# Side-chain changes in a minibinder against a bacterial four helix bundle protein

The site on this bacterial four helix bundle protein posed a problem of mixed chemistry. Leucines, isoleucines and aromatic rings lay among lysines, arginines and glutamates, so a binder had to cover greasy surface without stranding the polar groups around it. All structures described here were predicted by computer, and every outcome was calculated from the modelled interface, not measured.

Target sequence: MVTVLTSEILLKRLTKYAINCQMLTLILPRTEHNIIYGKQLIRSSSSPAANYIEAIEAPTGKEFAHRLKVSRKETRETNYWLEIIKETNLKELKVGSRCDELISEGTELMTSSLSYKVGFLSKEDDI

Starting design, a 69-residue minibinder: DDEYEEDIKEALKFLVDMLLGMAASDDDDYDKEEIKKEVKKMFKELMERFGDDPEYFEEFLEELLGDDQ

Computed backbone of the complex, before any changes:
């Protein structure tokens, strides 16, 4: 049985990431392009948490690894949509700033090296 | 089998990065050393459920958690 603390920690992070991506879509100018980008962002950013849930309940190591591969790939796609949103909304400084924060978090979610030291929250929570 | 091992190692790397990032990121809710202990516990439970030997991956997990050097 997977421990409750570690499953809660990871699920909380992935859920917070998905919610923050959804909140970004609420501050986008209501253009046809942003509506499309927002839909894609919401779908891709909520998938990592769902795949994590499947991973911790996986009956085999093969399914476990598969679900985490999907979670990572969906996070990579989320960063792609965030980059598009940032580059197509340059007049909106709040959008760019939030995209940078979310891209940093998504990059940290995808990599295994020392990325957590330069990740999303090193600038916010050190104080 | 080698592909399976690599998949498990990649999955562990992904989990450890996310969990340690959470320890650095949220409102100081989590002690990093406590998270490392829970990750080791979670890993052993998962390996036993899968029918794998947890000792087989133990050295790799310890490197990910920064227990090597």
């Amino acid at each position: 049985m997977v421990t409750v603390l570690t499953s809660e920690i990871l699920l909380k992070r992935l859920t917070k990431y998905a919610i923050n991506c959804q909140m970004l879509t609420l501050i986008l100018p209501r253009t046809e392009h942003n509506i499309i980008y927002g839909k894609q962002l919401i779908r891709s950013s909520s998938s990592p948490a769902a795949n994590y849930i499947e991973a911790i309940e996986a009956p085999t190591g093969k399914e476990f690894a598969h679900r985490l591969k999907v979670s990572r790939k969906e996070t990579r796609e989320t960063n792609y949509w965030l980059e598009i949103i940032k580059e197509t909304n340059l007049k909106e400084l709040k959008v760019g700033s939030r995209c940078d924060e979310l891209i940093s978090e998504g990059t940290e979610l995808m990599t295994s090296s020392l990325s957590y030291k330069v990740g999303f929250l090193s600038k916010e929570d050190d104080i | 089998d080698d592909e399976y091992e690599e998949d498990i190692k990649e999955a562990l790397k992904f989990l450890v990065d996310m969990l340690l990032g959470m320890a650095a990121s949220d409102d100081d809710d989590y002690d990093k050393e406590e998270i490392k202990k829970e990750v080791k516990k979670m890993f052993k439970e998962l390996m036993e459920r899968f029918g794998d030997d947890p000792e087989y991956f133990e050295e790799f997990l310890e490197e990910l958690l920064g227990d090597d050097q």

In the starting model, the binder's first helix ran across the site, with A11, F14, L15, M18 and L19 against nonpolar target residues. Its second helix lay along the target's N-terminal end and reached target F64. Each step changed the binder and was compared with the parent sequence, meaning the best design up to that point.

Step 1. M22->A/S25->K was predicted to be helpful. Binder M22 had rested against target I9 and R13, and the alanine kept only the R13 contact. Binder S25 had no steady partner, whereas the lysine formed a salt bridge with target E108, despite lying near the like charge of target R13. Binder L19 also gained contact with target T6. The new ion pair was a plausible source of the gain, though neither change was tested alone. Both entered the parent sequence.

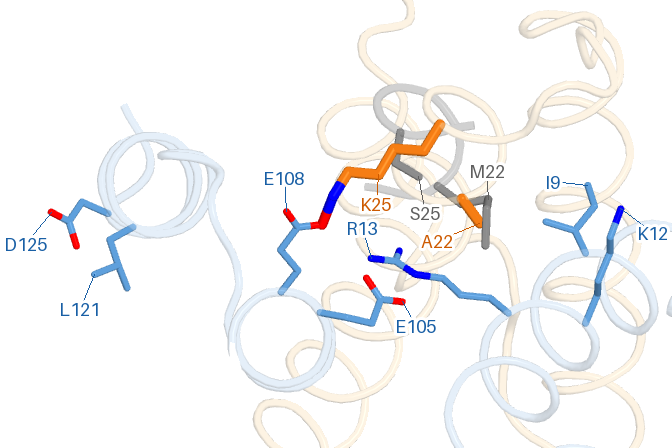
M22->A/S25->K near target I9, R13, E105 and E108, with old side chains in gray, new ones in orange and target residues in blue. The close-ups each come from a single predicted structure, whose polar contacts are dashed; the text goes by what most predictions agree on, which may be fewer bonds.

Step 2. D17->Y/F60->L was predicted to be harmful and was dropped. The tyrosine kept the aspartate's contact with target S112 and added target Y116, while neither residue at binder position 60, in the third helix, touched the target steadily. Elsewhere, binder E10 lost its packing against target R72, and binder F50 lost target P59. Shrinking F60 may have disturbed the binder's own fold, but the two changes could not be separated.

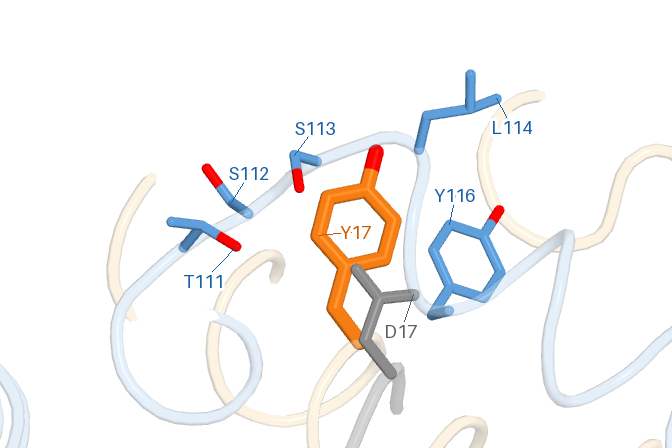
D17->Y beside target T111, S112 and Y116.

Step 3. K13->Q came out as harmless in the prediction, with no real gain, so the parent sequence stayed. The binder's lysine had leaned on target S112, and the glutamine only grazed target S112 and S113. Binder A11 also lost contact with target L68. Neither the positive charge nor those contacts seemed to matter much.

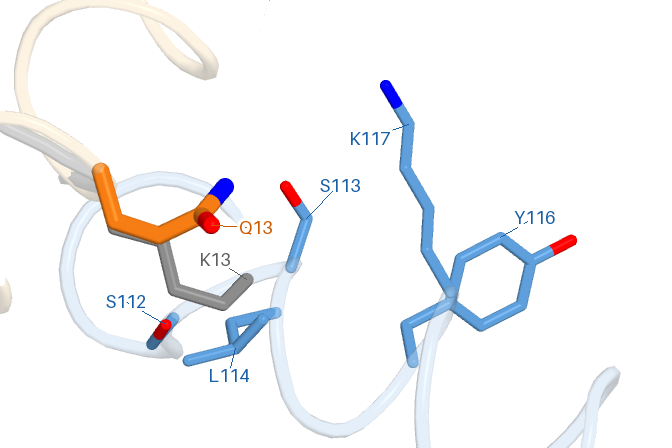
K13->Q beside target S112, S113 and L114.

Step 4. Y4->M/L12->M/L15->F/Y30->F was predicted to be harmful and was discarded. Binder F15 added target L10 and I56 to the leucine's partners, target Y52, F64 and L68. However, binder position 4 traded target G61 for a faint contact with K62, position 12 loosened from target F64, and position 30 left target I9. The binder shifted, and its M18 lost both target L109 and a backbone hydrogen bond to target R13. The larger ring may have gained its contacts by displacing the helix.

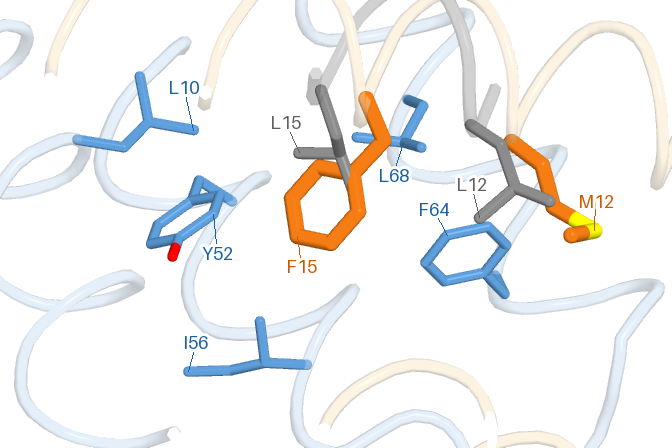
L15->F/L12->M against target L10, Y52, I56, F64 and L68.

Step 5. For D7->Y/D17->V/D26->S/L64->M, the predicted effect was harmless but no better, and nothing was kept. Binder positions 7 and 26 gave up salt bridges to target K69 and K12, with the tyrosine settling against target A65. Binder V17 still met target S112, M64 made a backbone hydrogen bond to target K117, and L20 reached target F120. Either the two salt bridges were worth little or the new contacts offset their loss.

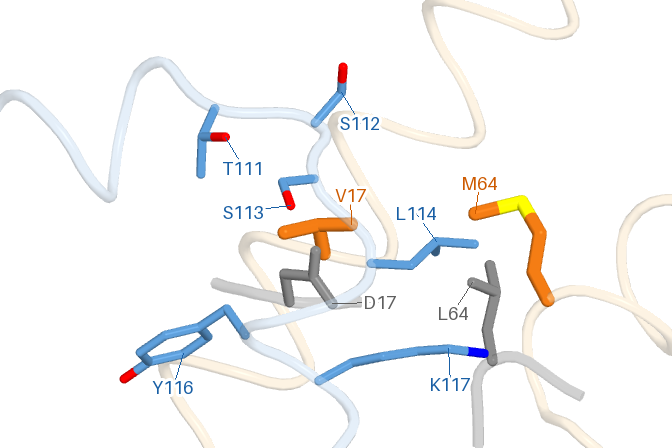
D17->V/L64->M near target S112, Y116 and K117.

Step 6. L64->E was predicted to be very harmful and was rejected. This leucine in the binder's third helix had only brushed target Y116, and the glutamate had no steady partner. Binder E10 also lost its packing against target R72, but such small differences hardly explained the result. Since methionine had been tolerated here in step 5, the position probably needed a nonpolar side chain, perhaps to support the binder's core.

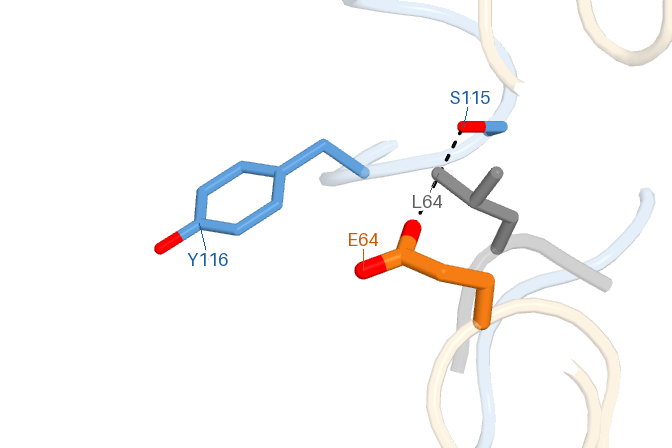
L64->E near target S115 and Y116, with the old binder laid onto the new pose.

Step 7. The prediction for I35->K was harmful, and the parent sequence stood. The isoleucine, on the binder's second helix, had packed against target I9, which the lysine scarcely reached. The pose moved, binder L19 also lost target I9, and binder M18 lost its backbone hydrogen bond to target R13. A charge apparently suited this small hydrophobic cluster poorly.

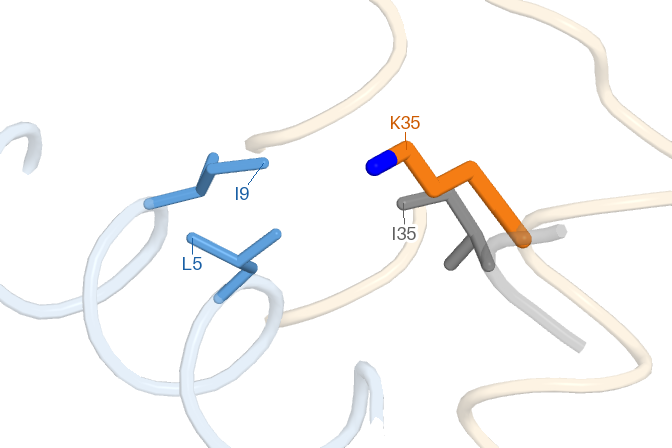
I35->K near target L5 and I9.

Step 8. F60->H was predicted to be severely harmful and was not kept. Neither ring had a steady target contact. Binder D29 gained a salt bridge to target K12, while binder F50 lost target P59, as it had in step 2. The contacts did not account for so large a penalty. A more polar ring may have weakened the packing among the binder's own helices.

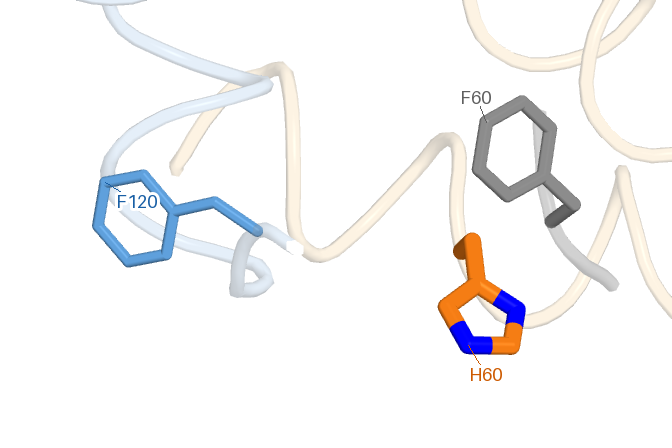
F60->H near target F120.

Step 9. D7->A/G21->R/Y30->A/M42->E was predicted to be harmful and was set aside. The alanines removed the binder's salt bridge to target K69 and its contact with target I9. Binder R21 skimmed target R13, E108 and the loop around S112 without settling, and position 42 moved from target V2 and T3 to T3 and T6. Binder M18 lost its backbone hydrogen bond to target R13, and binder D26 its salt bridge to target K12. No single change could be blamed.

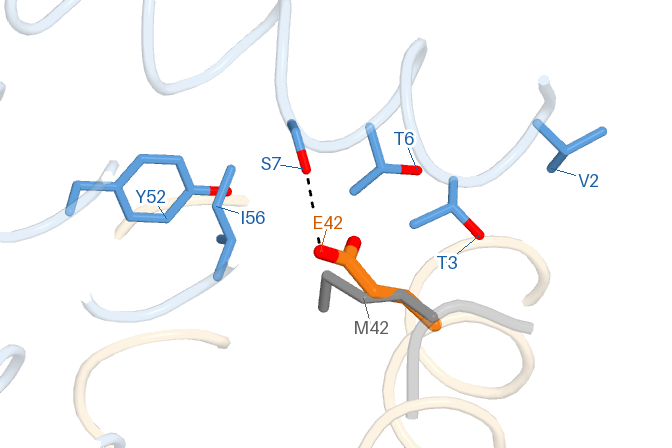
M42->E near target V2, T3 and T6.

Step 10. Y4->L/E10->D/M18->Y/M42->V was very harmful by prediction and was abandoned. In the parent sequence, binder Y4 had met target G61, E10 had paired with target R72, M18 had lain against target L10 and L109, and M42 had covered target V2 and T3. The variant could not be placed reliably on the target, so its contacts were unknown. Crowding by a rigid tyrosine at position 18 was one possible cause.

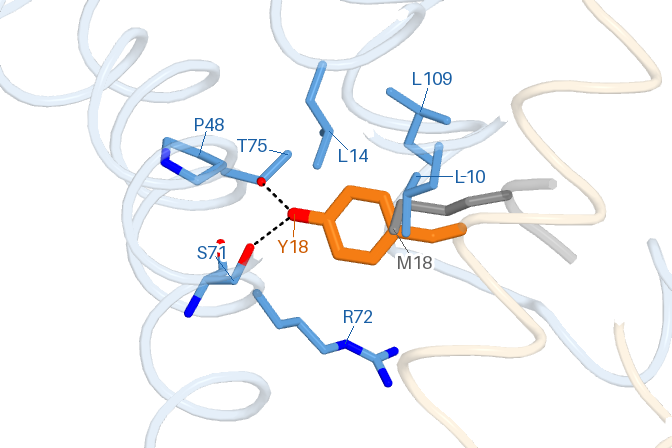
M18->Y among target L10, L14, R72 and L109.

Step 11. A11->L/D28->E/Y30->R/M42->I was predicted to be strongly harmful and was not adopted. Binder A11 had nestled against target F64, A65 and L68, D28 had paired with target K12, Y30 had touched target I9, and M42 had met target V2 and T3. Again no trustworthy binding arrangement emerged. The leucine may have been too bulky for the alanine's place, although any of the changes could have contributed.

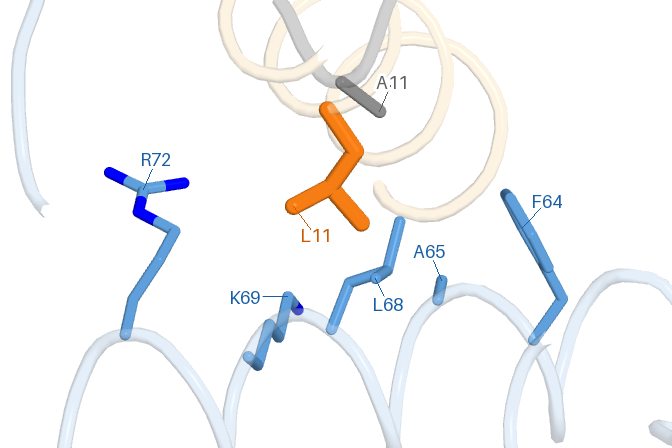
A11->L facing target F64, A65 and L68.

Step 12. M18->Q was predicted to be helpful. The binder's glutamine kept the methionine's packing against target L10 and L109, and hydrogen bonds to the backbone of target E108 and T111 replaced the earlier bond to target R13. Binder A22 gained target I9 and L10, although a few contacts elsewhere lapsed, including that of binder L19 with target I9. Glutamine probably suited the spot because it offered similar reach plus an amide for the backbone groups exposed where a target helix ended. It joined the parent sequence.

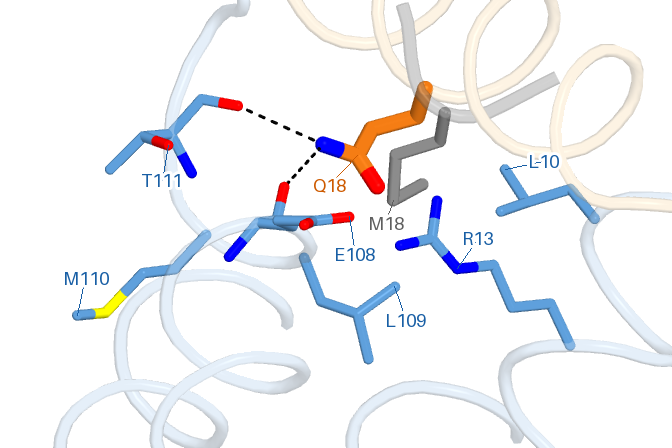
M18->Q among target L10, E108, L109 and T111.

Step 13. I8->L/K13->Q/D17->E/M42->E was predicted to be helpful, and all four changes were carried forward. Binder position 8 moved from target G61 to the ring of F64, a better hydrophobic partner. Binder E42 formed a hydrogen bond to target T6, where the methionine had rested against target S7. Binder E17 kept the aspartate's hydrogen bond to target S112, and Q13 lost a faint contact with target L114. Positions 8 and 42 offered the likeliest explanations, but neither was isolated, and M42->E had also been in the harmful set of step 9.

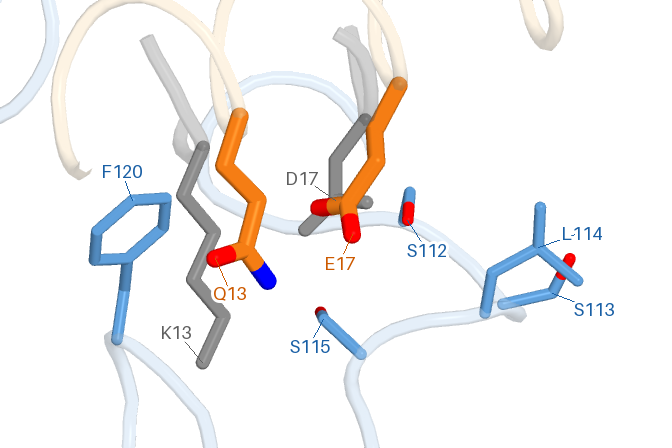
D17->E/K13->Q beside target S112, S113 and L114.

Step 14. D7->L/E10->A/F14->L/K25->R was predicted to be highly harmful and was dropped. Binder F14 had spanned target L68, R72, L109 and M110, but the leucine reached only R72. Binder L7 touched target K69 without the former salt bridge, position 10 remained unpartnered, and R25 preserved the salt bridges to target E105 and E108. Binder Q18 lost its hydrogen bonds to the backbone of target E108 and T111. Removing the ring that bridged two target helices was the most plausible cause.

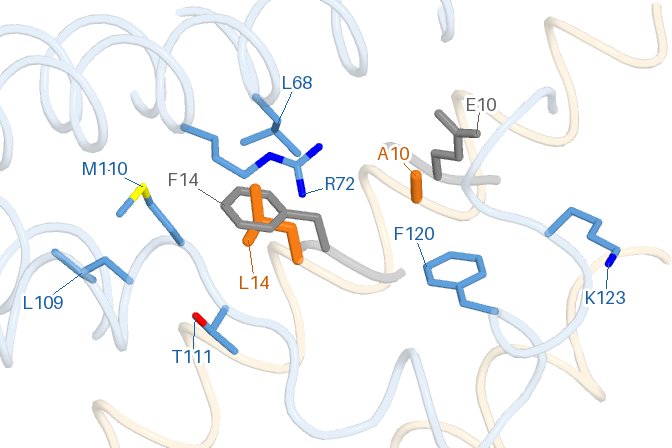
F14->L/E10->A near target L68, R72, L109 and M110.

Step 15. A11->M/V39->T was harmful in the prediction, leaving the parent sequence in place. Binder M11 kept target A65 and L68 but exchanged target F64 for K69. At binder position 39, valine and threonine alike only grazed target T6. The longer side chain at position 11 seemed to be pushed toward the charged rim, though the polar threonine might also have carried a cost.

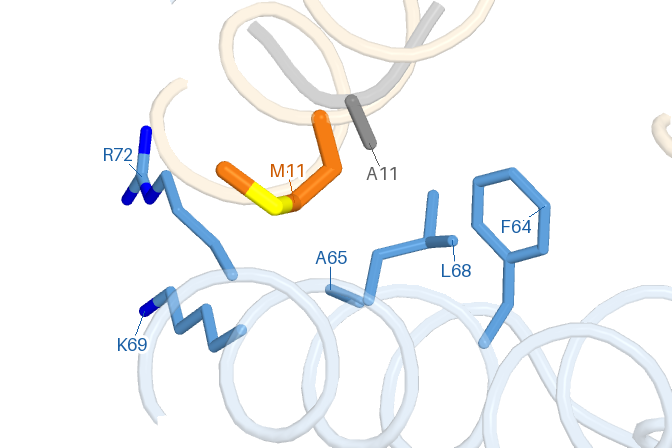
A11->M facing target F64, A65, L68 and K69.

Step 16. D7->E/L20->M was predicted to be harmless, and without a gain it was not retained. The binder's glutamate kept the salt bridge to target K69, and position 20 had no steady partner before or after. Binder A23 picked up target I9 while A11 lost target L68, leaving the interface chemistry much the same.

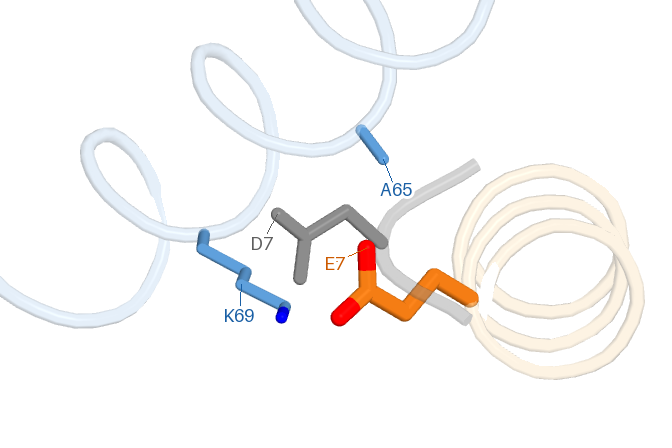
D7->E beside target A65 and K69.

Step 17. E10->K/A11->L was predicted to be very harmful and was rejected. Binder position 10 had no steady contact with either charge, although a lysine near target R72 could have been unfavorable. Binder L11, like the earlier methionine, lost target F64 and met K69 alongside A65 and L68. Every enlargement of A11 had thus come in a harmful set, which suggested limited room, though none was tested alone.

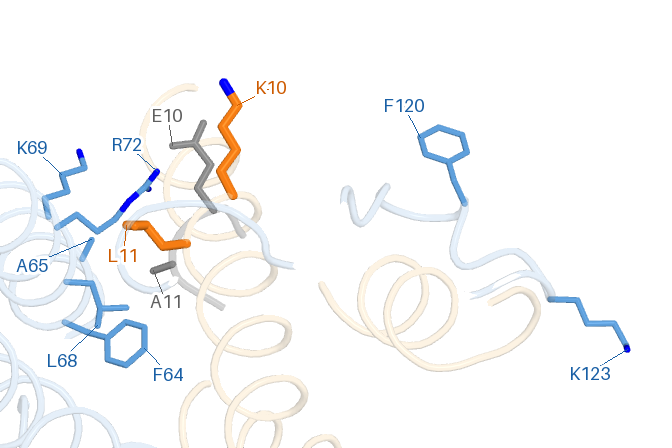
A11->L/E10->K near target F64, L68, K69 and R72.

Step 18. D7->E alone was predicted to be harmless, and the parent sequence was left unchanged. The salt bridge to target K69 persisted, and binder A23 again gained target I9 while A11 lost target L68. The target's flexible lysine evidently accommodated either length of acid.

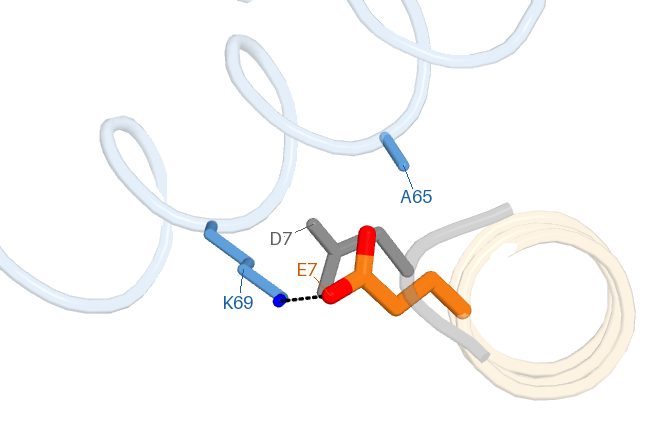
D7->E with target A65 and K69.

The best design came from step 13 and carried I8->L/K13->Q/D17->E/M18->Q/M22->A/S25->K/M42->E. It was predicted to be far better than the start, with a confidently modelled interface.

Final sequence: DDEYEEDLKEALQFLVEQLLGAAAKDDDDYDKEEIKKEVKKEFKELMERFGDDPEYFEEFLEELLGDDQ

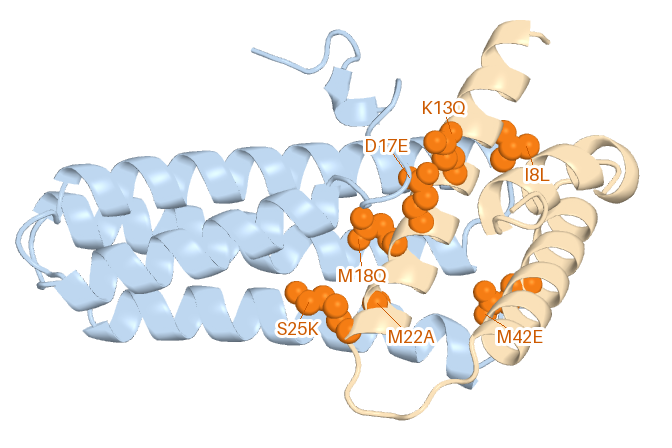
The final complex, with the target in pale blue, the binder in pale orange and the side chains that differ from the start as orange spheres.

Against this target, the predictions favored a close hydrophobic fit around target F64 and L68. Binder L8, A11, L12, L15, L46 and F50 surrounded target F64, with a small residue apparently preferred at position 11, while the aromatic F14 linked target L68 to L109 and M110. Nonpolar L19 and A22 covered target L10, and Y30 met target I9. The clearest single gain was glutamine at binder position 18, which combined packing with hydrogen bonds to the target backbone from E108 to T111.

At the margins, the predictions favored a positive residue at binder position 25 facing target E105 and E108, and a hydrogen-bonding partner at position 42 for target T6, although both arrived with other changes. Either acid served at position 7, and position 13 did not need its charge. The changes to avoid were a charge at binder position 35 or 64, a more polar ring at position 60 and, less certainly, added bulk at position 11 or 15 or loss of the ring at position 14. Binder F60 and L64 made little contact with the target, yet the predictions strongly favored keeping both nonpolar.